# Side-chain swaps in a minibinder against a TetR C-terminal domain

The binder covers a mostly helical, largely hydrophobic surface, bordered by loops and charged side chains. This surface belongs to a Lactobacillaceae transcriptional regulator containing a Firmicutes-type TetR C-terminal domain. The binder has 72 residues and meets it with three helices.

Target sequence: MFHVKRDKRSQASAALVVSGLYQCLEEKAFDKITIADIQSVSSVGRATFYRLFDRLSDVLAYECNNVIDHFVQSNALINANDQFTVFFTDWMTHDVLLETLMTSGNSELLYFAFREHADELGRLLSPKVELSSYELDFFINIATSALIASLDTWVKHDRQETPNQLATMMRVTLRTVNESLNG

Starting binder: SESEEQFKVLASITKKLADKTKNPEMKEELEGLYKVAKKLAEKAKKGGLSPEDSRALPIIIFFIIFSYRFDQ

Structure prediction before any mutation:
């Protein structure tokens, strides 16, 4: 669990730790990185590290939370003509984090970050129609799982598909399913 | 089943969106999604879905999330 307070010093120290983690990831897999490695590149002392984070994976959880906060607050999806492309293009700017989460067995940290923002994501992602609380609960849970699963699949394909190719594949899949239902 | 309920909810949502939407092309697309979701709910009730059928769930959700924010 991370304990980063809102004061400038805590935020600055946490940012140095996150930057240090990204530097270490350039040279080693996440499971090979130690707190000492991060101290070496970040200049954040051990006592300061443990004041902010209980363990190394809590740095990933903190960064997931930051990425989701930015996503929700940027409103980049509002007024975009192709929000699908905007979503995947935005996640390309976080490619190291995404790959680390999916390849180190830490993908659940992203799920927890989405769940921590469920109210904001519900407002942002839900359709502009009247939904019962039952319908909204199903929608948010399915949407969260679908978003994470698609990012995981995309990472496993080395992010080769463009957003337009992903949309085309999805339309073809729906067409195939619809045709099988009519047979 | 859980799959049946999931597709029933998506059918309800797509129907509500189709009724609200004024753009004719978007309305036609939403009605198509509604029909697919409704049929998949019935298939789930009767004996289970193929793996390909089950992939429709996240795809319908993506179209709900991303297609209809432009209708403003």
């Amino acid at each position: 669990m991370f304990h980063v307070k809102r004061d400038k010093r805590s935020q600055a120290s946490a940012a140095l730790v996150v930057s240090g983690l990204y530097q270490c990831l350039e040279e080693k897999a996440f499971d090979k990185i130690t707190i000492a490695d991060i101290q070496s590149v970040s200049s954040v002392g051990r006592a300061t590290f443990y004041r902010l984070f209980d363990r190394l994976s809590d740095v990933l959880a903190y960064e997931c939370n930051n990425v989701i906060d930015h996503f929700v607050q940027s409103n980049a999806l509002i007024n975009a003509n192709d929000q699908f492309t905007v979503f995947f293009t935005d996640w390309m700017t976080h490619d190291v984090l995404l790959e680390t989460l999916m390849t180190s067995g830490n993908s659940e940290l992203l799920y927890f970050a989405f769940r921590e923002h469920a109210d904001e994501l519900g407002r942002l992602l839900s359709p502009k129609v009247e939904l019962s609380s039952y319908e909204l609960d199903f929608f948010i849970n399915i949407a969260t799982s679908a978003l994470i699963a698609s990012l995981d699949t995309w990472v496993k394909h080395d992010r080769q598909e463009t957003p337009n190719q992903l949309a085309t594949m999805m339309r073809v899949t729906l067409r195939t399913v619809n045709e099988s239902l009519n047979g | 089943s859980e799959s049946e309920e999931q597709f029933k909810v998506l059918a309800s949502i797509t129907k509500k969106l189709a009724d609200k939407t004024k753009n004719p092309e978007m309305k036609e697309e939403l009605e198509g999604l509604y029909k697919v979701a409704k049929k998949l709910a019935e298939k789930a009730k009767k004996g289970g879905l193929s793996p390909e059928d089950s992939r429709a769930l996240p795809i319908i959700i993506f179209f709900i999330i991303f297609s209809y924010r432009f209708d403003q």

All structures and binding effects here are inferred by computation, not observed in experiments. Each variant is built from and compared with the reference, the best design so far, which is initially the starting binder. Swaps always name binder residues.

## Variant 1: I65V/F66Q

Introduce I65V/F66Q and the prediction is a decline in binding. In the reference, binder I65 rests on target F139, while binder F66 sits among target L77, Q83, F84, F87 and L147. The variant cannot be placed reliably. A shorter valine and a polar glutamine probably suit this oily patch less well, though their effects cannot be separated.

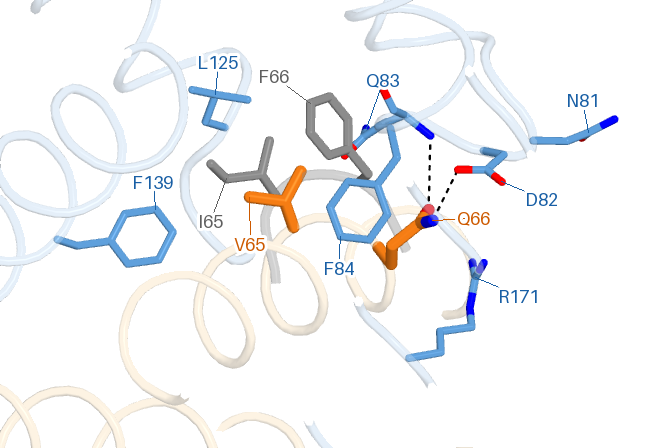
I65V/F66Q, with old side chains in gray, new ones in orange and target residues, including Q83, F84 and F139, in blue. Throughout, dashed lines are the polar contacts of just the one model drawn; some don't hold up in repeat predictions, and the text doesn't count them.

## Variant 2: E5K/K16M

If E5K/K16M is made, the binder is predicted to bind far worse. Binder E5 hydrogen-bonds to target Y134, and binder K16 forms a salt bridge with target E135 and a hydrogen bond to the E130 backbone. No dependable complex emerges, plausibly because one swap reverses a charge and the other removes one.

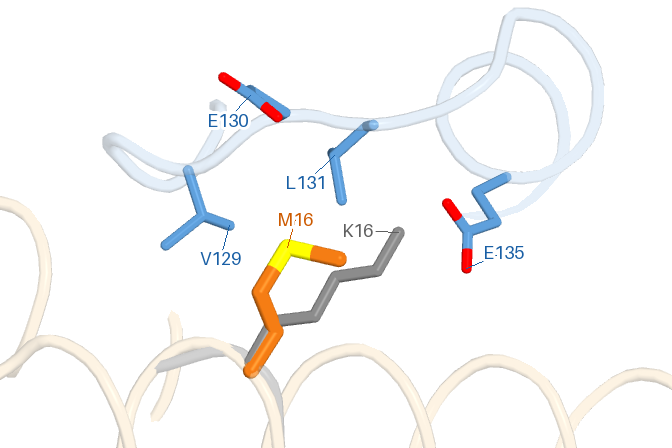
K16M overlaid on the reference complex beside target V129, E130 and E135.

## Variant 3: Q6E/F62H

If Q6E/F62H were made, modelled binding would probably be compromised. Binder Q6 lies against target F138 and I142, and binder F62 against target F84, A146, L147, S150 and M170. The new contacts are uncertain, but the more polar histidine may be a poor substitute in such nonpolar surroundings.

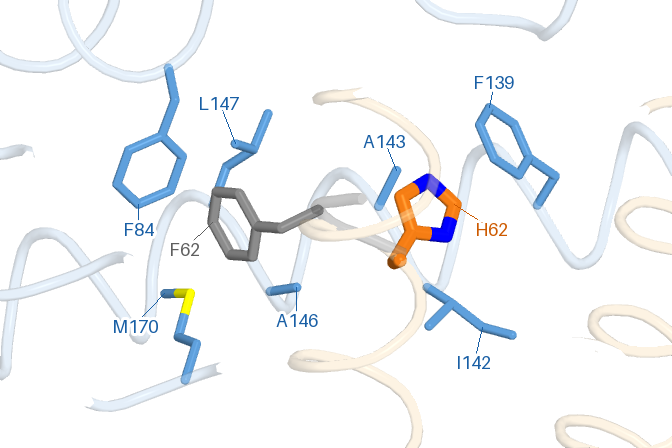
F62H overlaid on the reference complex among target F84, A146, L147 and M170.

## Variant 4: S12G/I65E

S12G/I65E brings a steep decline in predicted binding. Glycine lacks the hydroxyl that binder S12 offers to target E135, and it tends to destabilize helices. Glutamate puts a charge where binder I65 meets target F139. Either could explain why the variant finds no convincing placement.

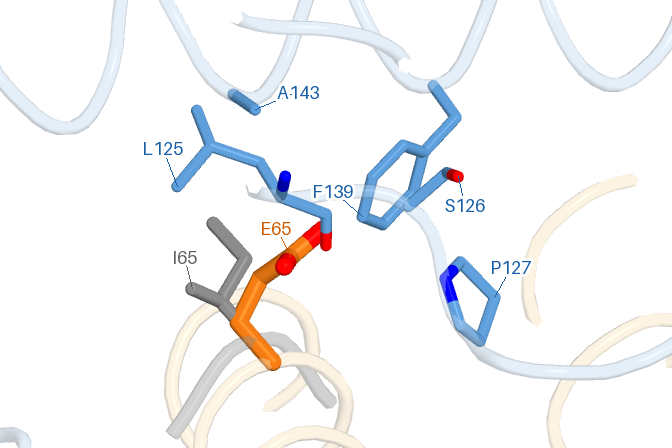
I65E overlaid on the reference complex near target L125, P127 and F139.

## Variant 5: L57R/I59W/R69I

If L57R/I59W/R69I is made, the binder is expected to bind much worse. Binder L57 touches target I142, binder I59 fits against target M170, T173 and L174, and binder R69 hydrogen-bonds to the backbone of target L124. With the new arrangement unresolved, buried charge, excess bulk and a lost hydrogen bond all remain possible causes.

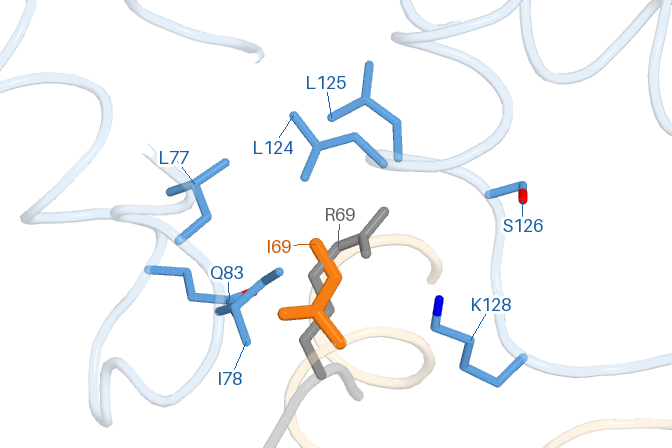
R69I overlaid on the reference complex near target Q83, L124 and L125.

## Variant 6: F66L/R69K

If F66L/R69K were made, predicted binding would be essentially untouched. Of the phenylalanine's partners, binder L66 keeps only target F84, while binder K69 turns toward target N81 and D82. Binder I65 also leaves target F139. The contacts do not explain why these losses cost so little. The starting binder remains the reference.

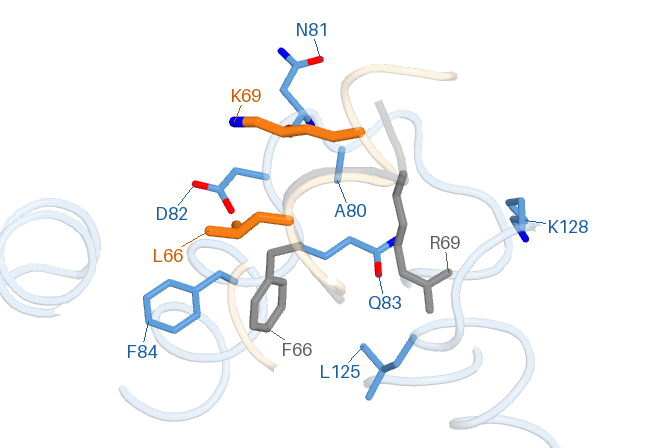
F66L/R69K beside target N81, D82, Q83 and F84.

## Variant 7: F63W/S67D

Introduce F63W/S67D and computed binding improves. Binder S67 has no lasting partner, whereas D67 forms a salt bridge with target R171. Binder F63 leans on that same arginine, but W63 makes no consistent contact in this model. The charge pair is the likelier source of the gain, although neither swap is tested alone. This variant becomes the reference.

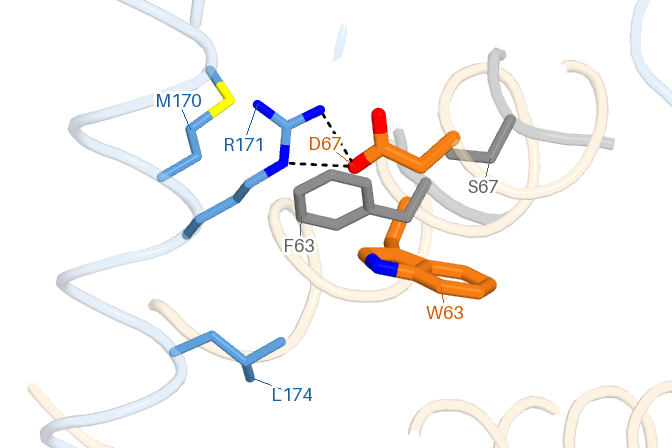
F63W/S67D beside target M170, R171 and L174.

## Variant 8: L33A/D53K

If L33A/D53K is made, the binder is predicted to bind better. Binder L33 presses on target L174, which A33 only grazes, and binder K53 loses the aspartate's faint contact with target V177 and L181. The binder shifts, bringing its V36 onto target L174, its K43 onto target L181 and its I59 onto target A146. Less bulk at position 33 may allow this reseating. Both swaps are carried forward.

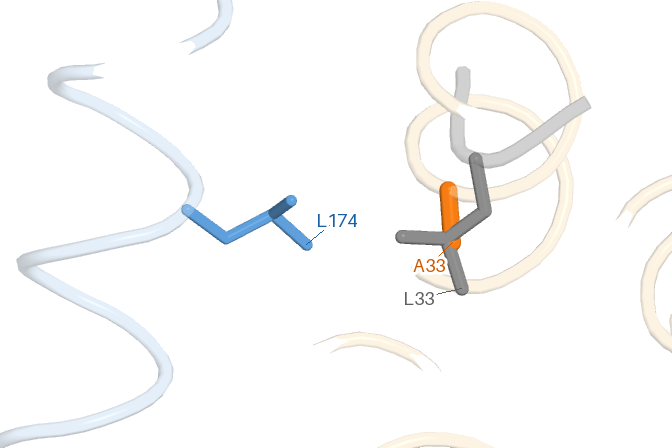
L33A beside target L174.

## Variant 9: Q6D/R69Q

If Q6D/R69Q were made, modelled binding would probably suffer. The shorter binder D6 keeps target I142 but loses F138. Binder Q69 still reaches target P127 and the K128 backbone, but gives up the arginine's contacts with target Q83 and L125. The reference's hydrogen bonds from binder K39 to target N182 and from binder W63 to target S150 also disappear, so the cost may be spread widely.

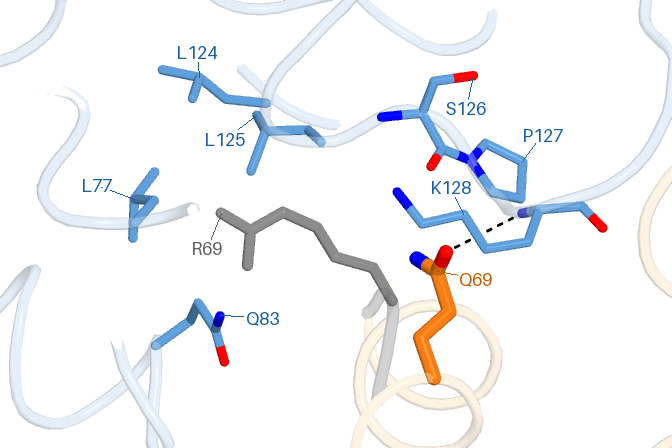
R69Q near target Q83, L125, P127 and K128.

## Variant 10: Q6E/R69M

Introduce Q6E/R69M and there is no real shift in predicted binding. Binder E6 matches glutamine in length and retains target F138 and I142, which points toward F62H as the problem in variant 3. Binder M69 trades the arginine's hydrogen bonds for packing against target F84, S126 and P127, apparently an even exchange. The reference is unchanged.

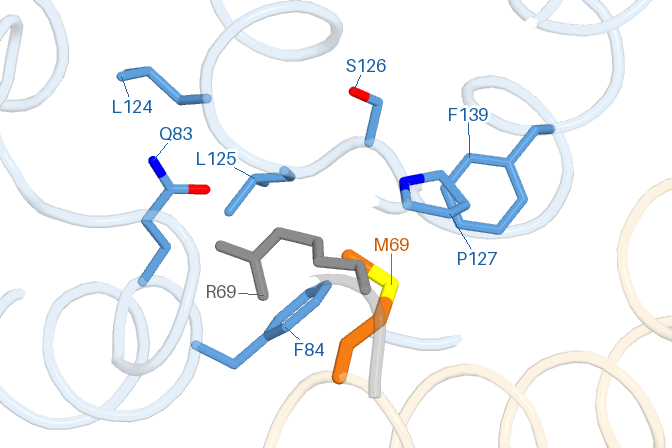
R69M near target F84, S126 and P127.

## Variant 11: M26K/L40A/R69L

If M26K/L40A/R69L is made, the binder is expected to bind better. Binder position 26 has no persistent target contact before or after, A40 gives up target L181, and binder L69 keeps only target L125. Elsewhere, binder I13 gains target L125 and binder F62 gains target L147, while other contacts lapse. A subtle repacking may be responsible, but no single swap can be credited. All three enter the reference.

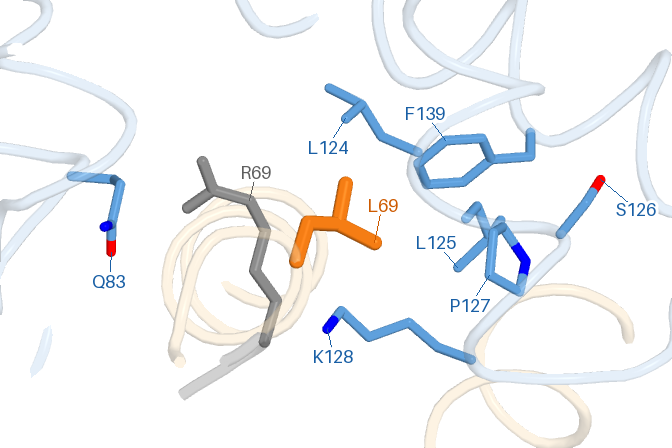
R69L near target Q83, L124, L125 and P127.

## Variant 12: F62W/D67T

If F62W/D67T were made, predicted binding would be severely compromised. Binder F62 now nestles among target F139, A143, A146 and L147, where tryptophan may be too large. Threonine cannot reproduce the salt bridge from binder D67 to target R171. The variant yields no trustworthy complex, and either swap could be at fault.

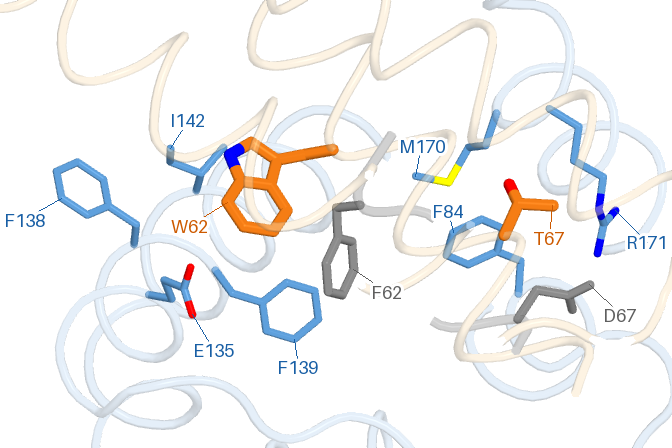
F62W/D67T with target F84, F139, M170 and R171.

## Variant 13: G48E/S54A

G48E/S54A produces no appreciable shift in computed binding. Binder position 48 lies in a loop and position 54 in helix 3. Neither holds a target contact before or after, which is consistent with the neutral result. The swaps are not kept.

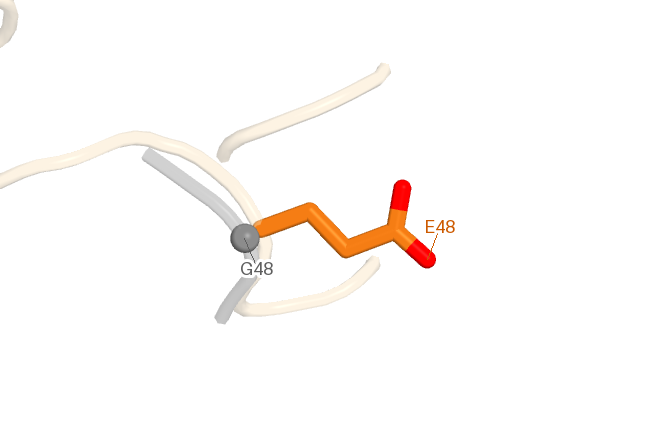
G48E, with no target residue near enough to be drawn.

## Variant 14: E2L/A33L

If E2L/A33L is made, the binder is predicted to bind worse. Binder L2 gains a contact with target F138, but the restored L33 only brushes target L181 and N182. The binder moves, separating its V36 from target L174 and breaking the salt bridge from its E29 to target R171. This fits a preference for a small residue at position 33, without isolating it.

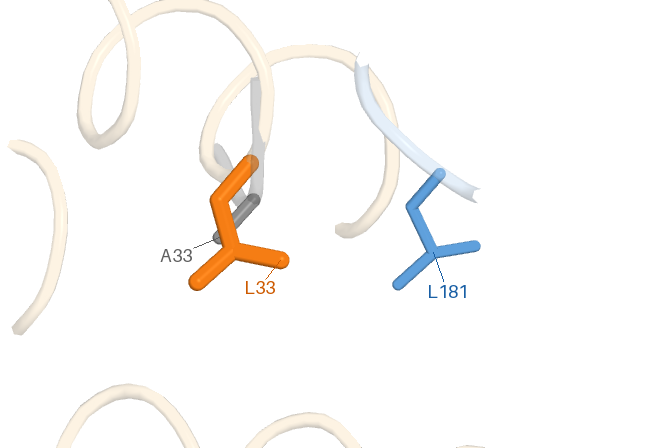
A33L near target L181, with the earlier binder overlaid on the new placement.

## Variant 15: E29D/L49F

If E29D/L49F were made, modelled binding would probably weaken. Binder E29 pairs with target R171, whereas D29 merely skims target R175. Aspartate keeps the charge but appears to lack the reach. Binder loop position 49 has no stable target contact in either form, though an effect on the fold is possible. Neither swap is kept.

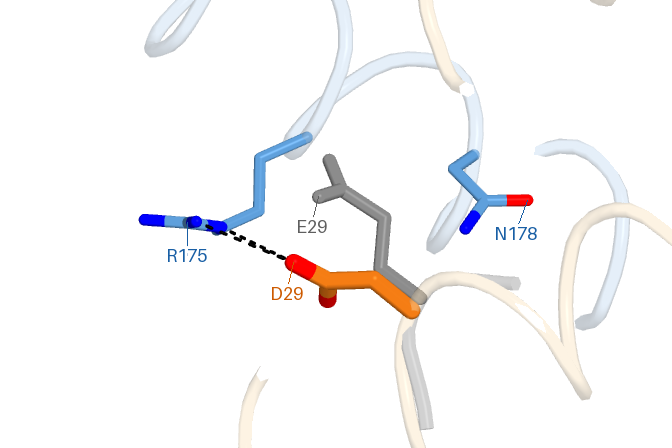
E29D near target R175 and N178, with the earlier binder overlaid on the new placement.

## The resulting design

Variant 11 is the best overall, carrying M26K/L33A/L40A/D53K/F63W/S67D/R69L. Its predicted binding is far better than that of the starting binder, and its interface is modelled with confidence.

Final binder: SESEEQFKVLASITKKLADKTKNPEKKEELEGAYKVAKKAAEKAKKGGLSPEKSRALPIIIFWIIFDYLFDQ

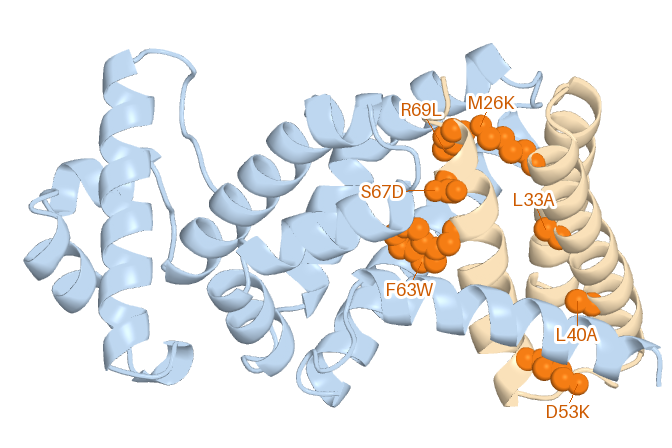
The final complex, with the target in pale blue, the binder in pale orange and the swapped side chains as orange spheres.

## What this target wants from a binder

The predictions favor a hydrophobic center on binder helix 3. Binder F62 and I65 cover the patch around target F139, binder I60 and I64 meet target L174, and binder F66 lies against target F71, L77 and Q83. Binder W63, initially without a partner, ends up among target F84, F87, L147 and M170, hydrogen-bonded to S150.

Around this center, they favor matched polar groups: binder E29 and D67 against target R171, binder S12 and K16 against target E135, and binder E5 against target Y134. Binder position 6 seems to suit a side chain of glutamine's length, position 33 a small one, and position 69 accepts leucine or methionine in place of arginine.

Because every swap is tested alongside others, the cautions are inferences. The predictions argue against polar or charged residues at binder positions 57, 62, 65 and 66, tryptophan at 59 or 62, and swaps that shorten, neutralize or reverse the charged side chains at 5, 16, 29 and 67.